The binder covers a mostly helical surface of a Mor transcription activator domain-containing protein from Eubacteriales, where aromatic and aliphatic side chains lie among lysines and arginines. The binder is a nanobody, and residues are numbered sequentially along each chain, not by an antibody scheme.

Target: MDIARAKELLTALADGIDPFTGELFPRDHVCNHPDIIRALHQILGSTQEIKKSPSAPNAGKPWPQAEQDKLVDEFHSGMKLSAIAKEHGRSRRSIEAKLVHLGLIEDSYFTRKPR

Starting design: QLQLVESGGGLVQPGGSLRLSCAASGFTFSSYYLAWVRQPHGKGLEYIATINESGSLQYYSDSVKGRFTISRDNAKNTLYLQMNSLKPEDTAMYYCARLDYTDDDEPNRKGQGTQVTVSS

Backbone model:
């Protein structure tokens, strides 16, 4: 499904319309829930797209606190970043970005690694 | 040629203090994360403290946080561990480690260790 088609479907849902029948959803339908409507409008207003690759099925997903705690323990134990990425189902760059965000390592480590 | 030589271990009473040193050579010391790792007899390795290249970031396991302080002197190529309020459960072989997070072909390296025994 290309991005233009995906936006078309989500726009219909945000308007309370079944995109396959053209009919309005009942008032109690899950797509008429205020939180769902707000979420759909937030995503549709964004220019940023989330993409997943086969080797990183969790790419772009939120980081539960338990997963963050696991990452911290793995890093503290000297585990290779490639192995950490595999354990979390995330890209190497996603692991690097999270470690920088948590303050465990500086971004410059990844561009000027010493011999 | 890479060497990590730990020293400063010994026998100490509970509540006592020790300062461990690790003399490093054969690599660019200031360019690596370093760690202290301990192994109680018959048990696995426990990473207890980690320090970045400059010494500006430190991390401690919950088992030692507030009692141990990791530091480094890049001018002397030496890593330190100040151990205060020592407990019998701190009894272990203590190793200095050089960490490499990015090069899958370069294993983390540790020295031969120094024994710390906390006993009354």
């Amino acid at each position: 499904m290309d991005i233009a088609r995906a936006k078309e479907l989500l726009t219909a849902l945000a308007d309370g319309i079944d995109p396959f029948t053209g009919e309005l959803f009942p008032r109690d339908h899950v797509c008429n829930h205020p939180d769902i409507i707000r979420a759909l409008h937030q995503i549709l207003g964004s220019t940023q797209e989330i993409k997943k690759s086969p080797s990183a099925p969790n790419a772009g997903k939120p980081w539960p606190q338990a997963e963050q705690d696991k990452l911290v323990d793995e890093f503290h134990s000297g585990m290779k970043l490639s192995a950490i990425a595999k354990e979390h189902g995330r890209s190497r760059r996603s692991i690097e970005a999270k470690l920088v965000h948590l303050g465990l390592i500086e971004d410059s480590y990844f561009t000027r690694k010493p011999r | 040629q890479l060497q990590l030589v730990e020293s400063g271990g010994g026998l100490v009473q509970p509540g006592g203090s020790l300062r461990l040193s690790c003399a490093a050579s054969g690599f660019t010391f200031s360019s690596y994360y370093l760690a202290w790792v301990r192994q109680p007899h018959g048990k696995g390795l426990e990473y207890i403290a980690t320090i970045n290249e400059s010494g500006s970031l430190q991390y401690y396991s919950d088992s030692v946080k507030g009692r141990f302080t990791i530091s480094r002197d890049n001018a002397k190529n030496t890593l330190y561990l100040q151990m205060n309020s020592l407990k019998p459960e701190d009894t272990a072989m203590y190793y200095c480690a050089r960490l490499d997070y990015t090069d899958d072909d370069e294993p983390n390296r540790k020295g031969q260790g120094t024994q710390v025994t906390v006993s009354s």

All structures and binding outcomes here are computed predictions, not measurements. The starting sequence is the first working design.

## Candidate 1

The mutations are Y to K at position 33 and Y to Q at position 59. Y33 packs against target F75, I105 and Y109 and hydrogen-bonds to the L104 backbone; Y59 rests on target H76. Relative to the working design, the pair greatly weakens the predicted association and is dropped. No reliable pose emerges, possibly because aromatic packing is lost.

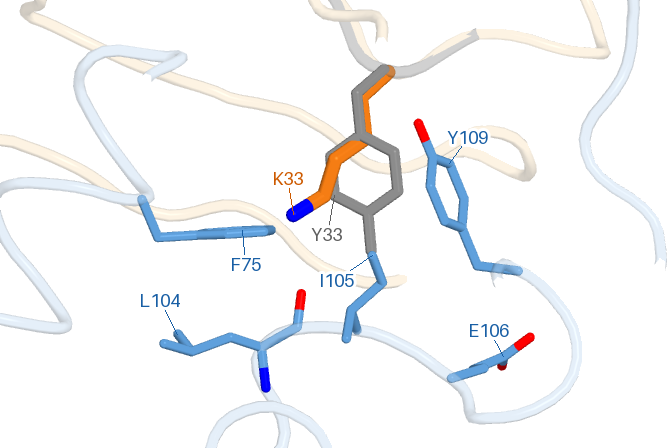
Y to K at position 33, overlaid on the earlier pose, with the old side chain gray, the new one orange, and target residues including F75, I105 and Y109 blue. Only one of the repeated predictions is pictured each time, with dashes for its possible hydrogen bonds; some don't hold up in repeat predictions, and the text doesn't count them.

## Candidate 2

This candidate combines Y to F at position 33, against target F75, I105 and Y109, with L to S at position 57, which grazes target G103, L104 and I105. Its predicted affinity is higher, and it becomes the working design.

F33 keeps the packing without the hydrogen bond to target L104, S57 makes no lasting contact, and binder T102 gains a backbone hydrogen bond to target R92. A plain ring may suit this hydrophobic patch, though either mutation could be responsible.

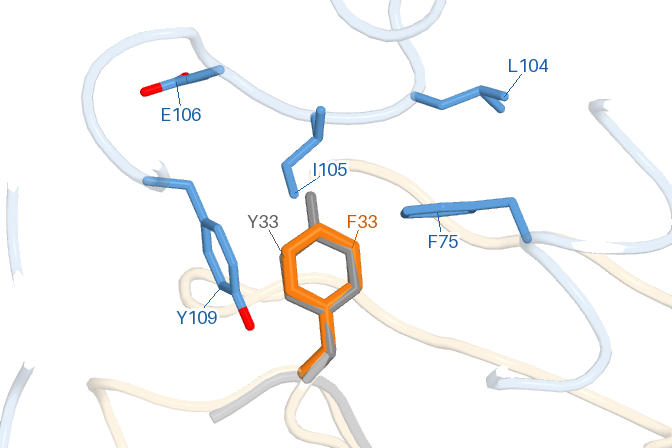
Y to F at position 33, beside target F75, L104, I105 and Y109.

## Candidate 3

Y to F at position 101 accompanies N to D at position 108. Y101 lies against target F75, G78, L81 and Y109 and hydrogen-bonds to the F75 backbone; N108 bonds to the target's G78 backbone. Under these mutations, modelled binding is far worse, and neither is kept. The pose is uncertain. Both remove side-chain donors that the target backbone may need.

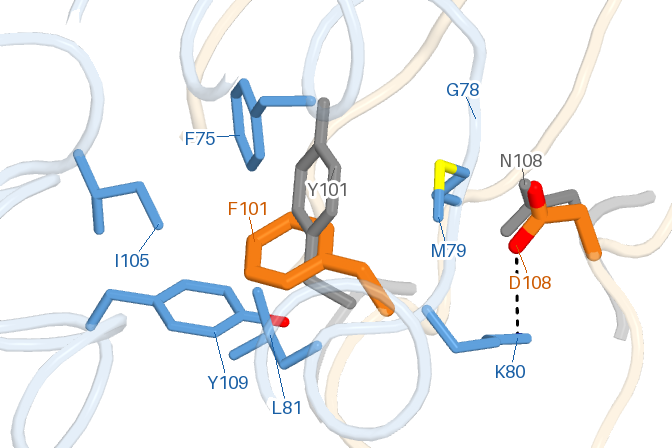
Y to F at position 101 and N to D at position 108, with target F75, G78, L81 and Y109.

## Candidate 4

Y to E at position 101 replaces the same ring, and D to T at position 103 changes a residue whose backbone bonds to target K80. If both are applied, expected binding drops sharply, so they are discarded. No dependable pose forms; glutamate probably fits the ring's largely nonpolar surroundings poorly.

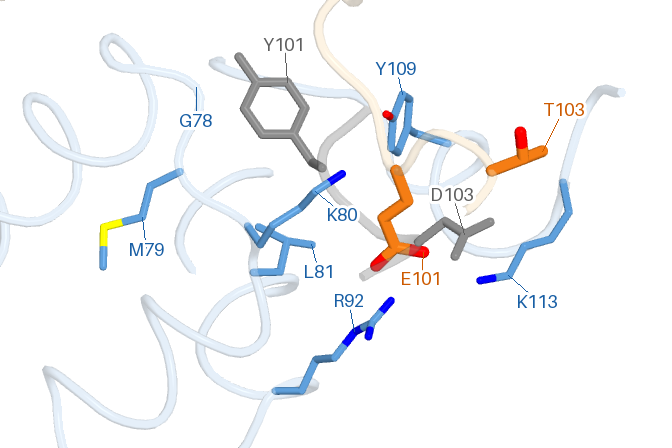
Y to E at position 101 and D to T at position 103, overlaid on the earlier pose near target K80, L81 and Y109.

## Candidate 5

The mutations are Y to R at position 59, beside target H76, and T to Y at position 102, which touches target Y109 and bonds through its backbone to R92. When they enter the working design, predicted binding declines steeply, and both are dropped. Placement is unreliable. Added positive charge near a basic target, or bulk at 102, could be responsible.

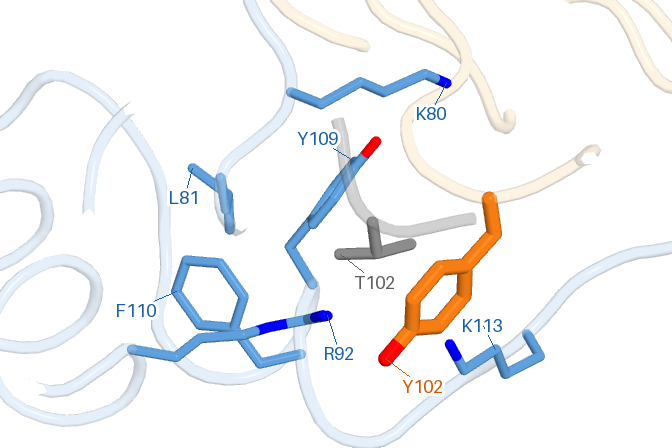
T to Y at position 102, overlaid on the earlier pose near target R92, Y109 and F110.

## Candidate 6

S to A at position 57 comes with L to Y at position 99. S57 has no stable partner, while L99 sits against target G78. The pair greatly weakens the computed association and is set aside. No clear pose results; tyrosine may be too large so close to the target backbone.

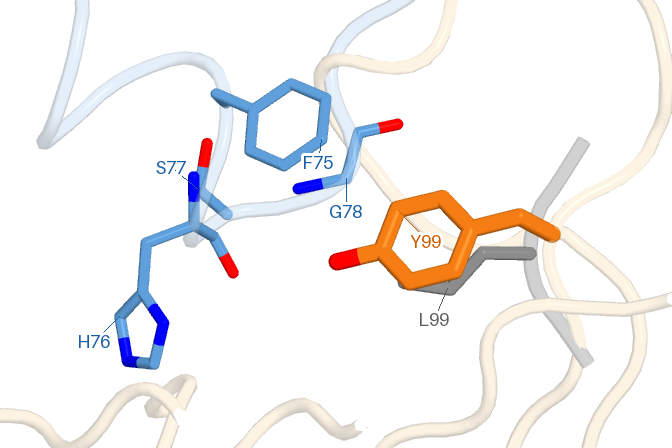
L to Y at position 99, overlaid on the earlier pose near target S77 and G78.

## Candidate 7

F to N at position 33 replaces the ring on target F75, I105 and Y109, and E to G at position 106 alters a residue whose backbone bonds to target K80. Predicted affinity is far lower, and neither carries forward. The pose is unresolved, perhaps through lost hydrophobic packing or a looser binder loop.

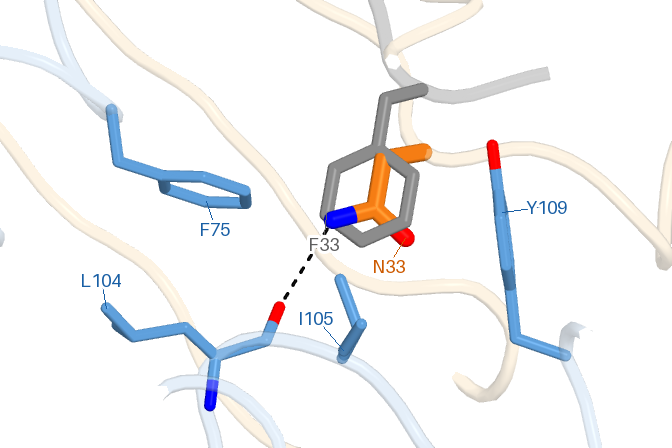
F to N at position 33, with target F75, I105 and Y109.

## Candidate 8

The mutations are E to I at position 53, which brushes target Y109, and T to D at position 102, which contacts target R92 and Y109. Under this pair, modelled binding is far worse, and the working design stands.

I53 packs against target Y109, D102 adds a salt bridge to target R92, and binder S54 bonds to target E106. However, binder T50 loses its hydrogen bond to the target's H76 backbone, and binder D100 its salt bridge to target K80. These losses may outweigh the gains.

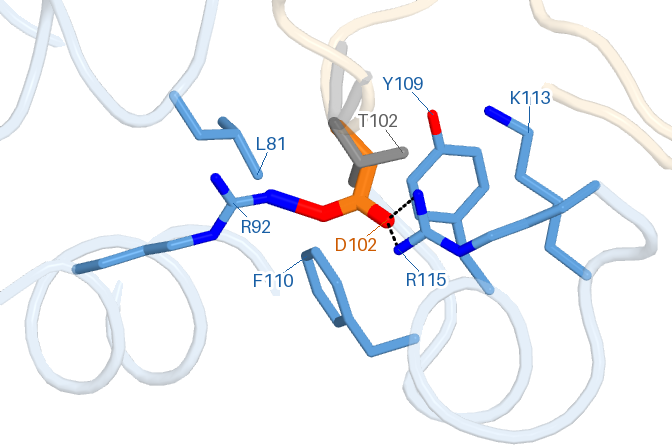
T to D at position 102, with target R92, Y109 and F110.

## Candidate 9

Y to F at position 101 removes the hydroxyl that reaches the target's F75 backbone, while T to D at position 102 changes the neighbour touching target R92 and Y109. With both applied, expected binding falls a long way, so they are rejected. No trustworthy pose appears. The hydroxyl is again a suspect, but its effect is not isolated.

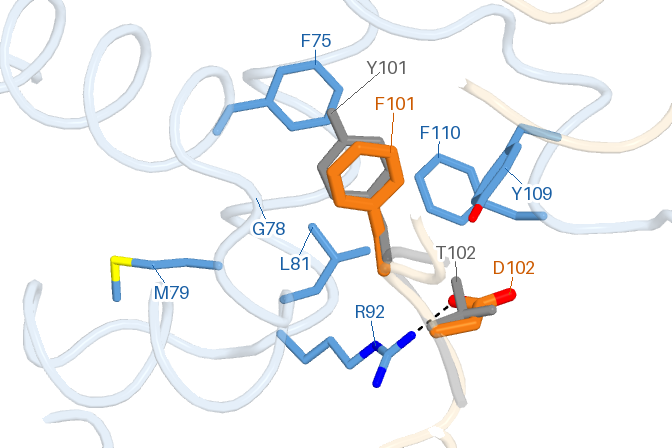
Y to F at position 101 and T to D at position 102, with target F75, R92 and Y109.

## Candidate 10

Y to R at position 32 joins F to V at position 33. Y32 skims target P114, and F33 covers target F75, I105 and Y109. When these are introduced, predicted binding declines, and neither is retained.

R32 bonds to the target's P114 backbone, but V33 no longer reaches target Y109. Despite new contacts from binder Y47, N52 and E53, the T50 hydrogen bond, L99 packing and D100 salt bridge disappear. Valine may cover too little of the patch.

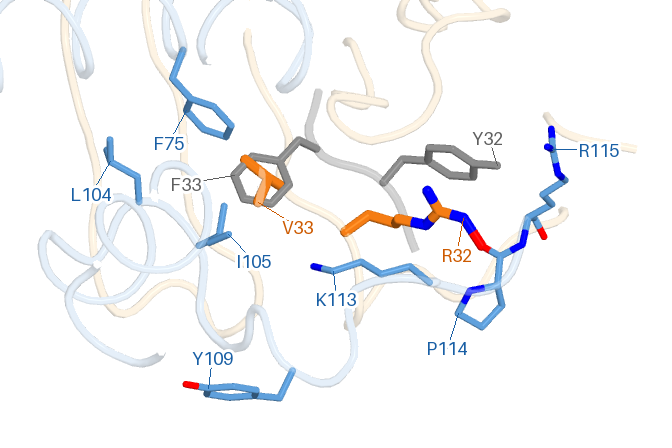
Y to R at position 32 and F to V at position 33, with target F75, I105, Y109 and P114.

## Candidate 11

The mutations are Y to Q at position 59, against target H76, and D to W at position 100, which forms a salt bridge and backbone hydrogen bond with target K80. Relative to the working design, they greatly weaken the modelled association and are dropped. The binder has no settled placement, plausibly from losing ring packing, charge pairing or both.

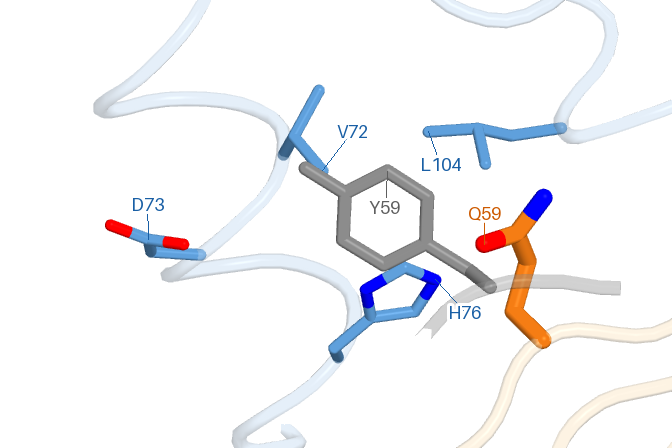
Y to Q at position 59, with target V72, D73 and H76.

## Candidate 12

S to N at position 31 accompanies T to Q at position 50. S31 touches target P114, and T50 hydrogen-bonds to the target's H76 backbone. Predicted affinity is higher, and this becomes the working design.

N31 only grazes target K113, Q50 packs against target H76, and binder Y47 gains a hydrogen bond to the target's S77 backbone. The longer glutamine may seat this region more snugly, although the mutations' effects cannot be separated.

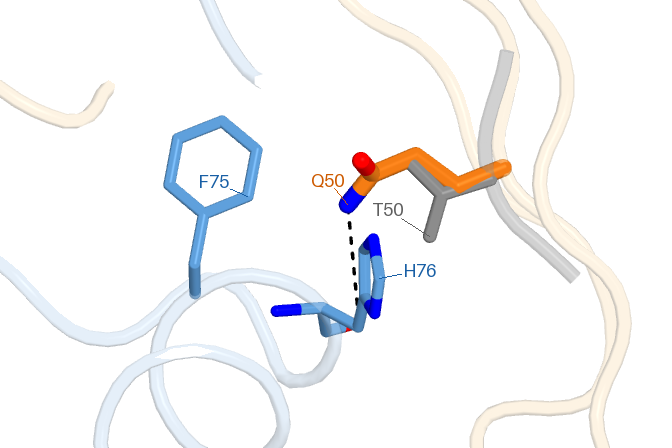
T to Q at position 50, with target F75 and H76.

## Candidate 13

E to T at position 53 removes a carboxylate paired with target R112, and D to G at position 103 changes a residue whose backbone bonds to target K80. Under these mutations, computed binding is far worse, and neither stays. The pose is doubtful; less negative charge or a more flexible loop could explain the decline.

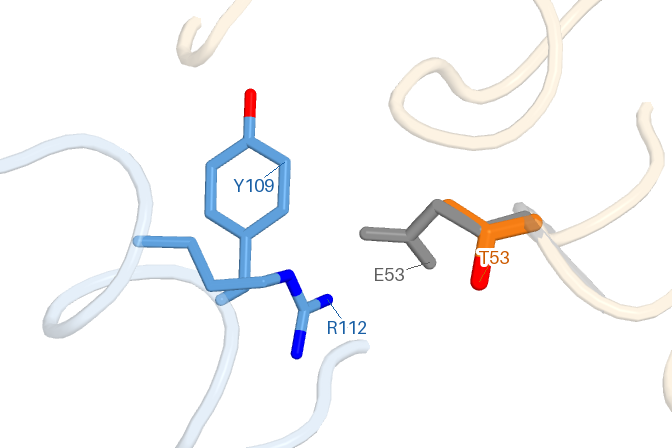
E to T at position 53, overlaid on the earlier pose near target Y109 and R112.

## Candidate 14

The mutations are N to F at position 31, lightly touching target K113, and F to Y at position 33, on target F75, I105 and Y109. If they are applied, expected binding goes down sharply, so both are discarded. No reliable pose remains to explain this. The starting design accommodates Y33, which suggests F31 or the combination is the difficulty.

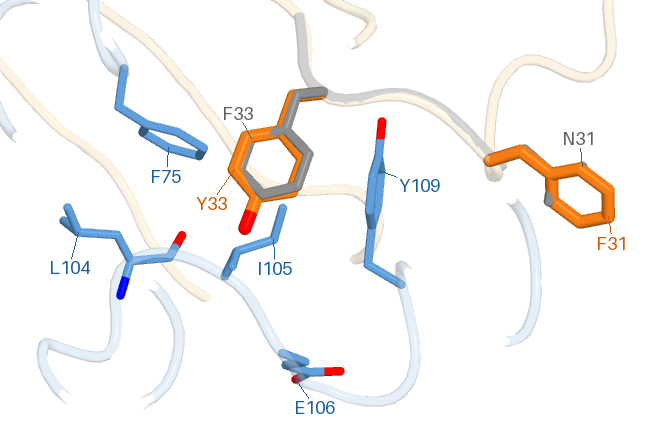
N to F at position 31 and F to Y at position 33, overlaid on the earlier pose with target F75, I105 and Y109.

## Candidate 15

D to Y at position 100 comes with D to K at position 103. Both aspartates bond to target K80 through their backbones, and D100 also pairs with its charge. When they are replaced, predicted binding declines steeply, and the working design stands. Placement is uncertain, consistent with a less acidic loop suiting this basic surface poorly.

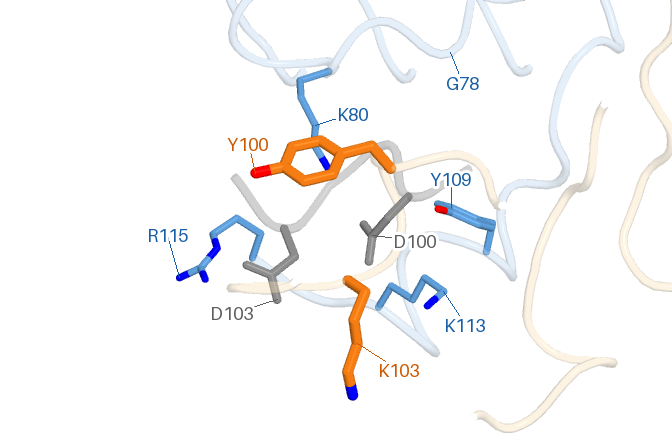
D to Y at position 100 and D to K at position 103, overlaid on the earlier pose near target K80 and K113.

## Candidate 16

F to I at position 33 joins T to Y at position 102. F33 contacts target F75, I105 and Y109; T102 contacts target R92, Y109 and F110. The pair greatly weakens the predicted association and is dropped.

I33 merely brushes target F75, and Y102 lies against target L81 and R112. Binder Y101 loses its backbone bond to target Y109, while binder R98 approaches the like-charged target R115. Lost ring packing and added bulk may shift the interface.

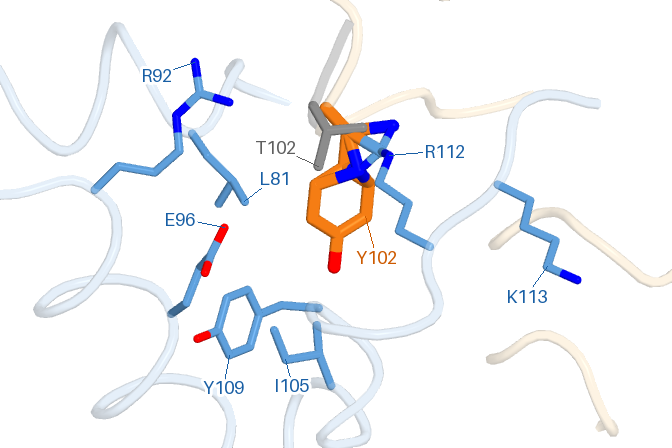
T to Y at position 102, with target L81, R92, Y109 and R112.

## Candidate 17

The mutations are Y to D at position 32, which packs against and hydrogen-bonds to target K113, and D to N at position 104, which hydrogen-bonds to target S82. Modelled affinity is far lower, and neither is kept. No convincing pose forms, perhaps because the lysine loses its aromatic partner or the serine its charged acceptor.

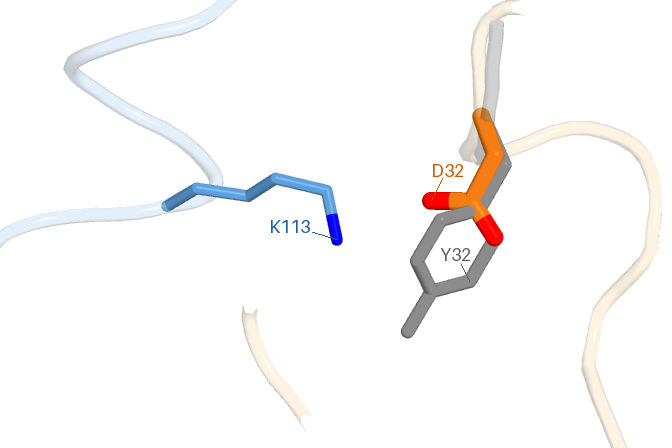
Y to D at position 32, overlaid on the earlier pose near target K113.

## Final design

Candidate 12 is the best overall, with better predicted binding than the start. It carries S to N at position 31, Y to F at position 33, T to Q at position 50 and L to S at position 57.

Final sequence: QLQLVESGGGLVQPGGSLRLSCAASGFTFSNYFLAWVRQPHGKGLEYIAQINESGSSQYYSDSVKGRFTISRDNAKNTLYLQMNSLKPEDTAMYYCARLDYTDDDEPNRKGQGTQVTVSS

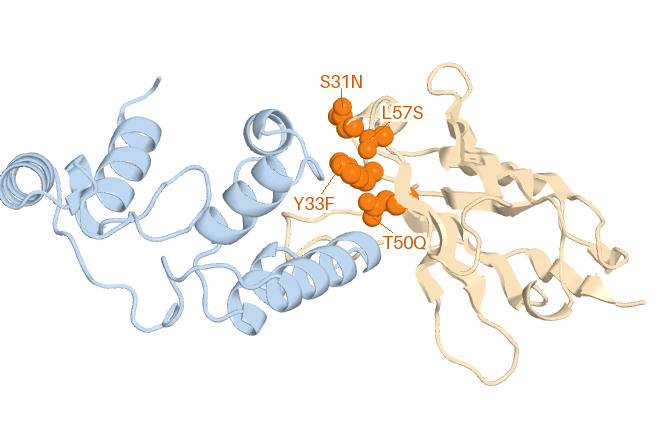
The whole final complex, with the target pale blue, the binder pale orange and side chains that differ from the start as orange spheres.

Because the mutations come in pairs, preferences at single positions are inferences. The predictions favor an aromatic core: binder F33 over target F75, I105 and Y109, and binder Y101 packing nearby with its hydroxyl bonded to the target's F75 backbone. Binder Y47, Q50 and Y59 surround target H76, while moderately sized L99 and T102 fit against target G78 and Y109, respectively.

Around that core, they favor acidic and hydrogen-bonding side chains: binder D100 for target K80, E53 for target R112, D104 for target S82, Y32 for target K113 and N108 for the target's G78 backbone. They disfavor nonaromatic residues at binder position 33, replacing Y59 or Y101, bulky rings at 31, 99, 100 or 102, and stripping acidic residues from the loop that holds target K80.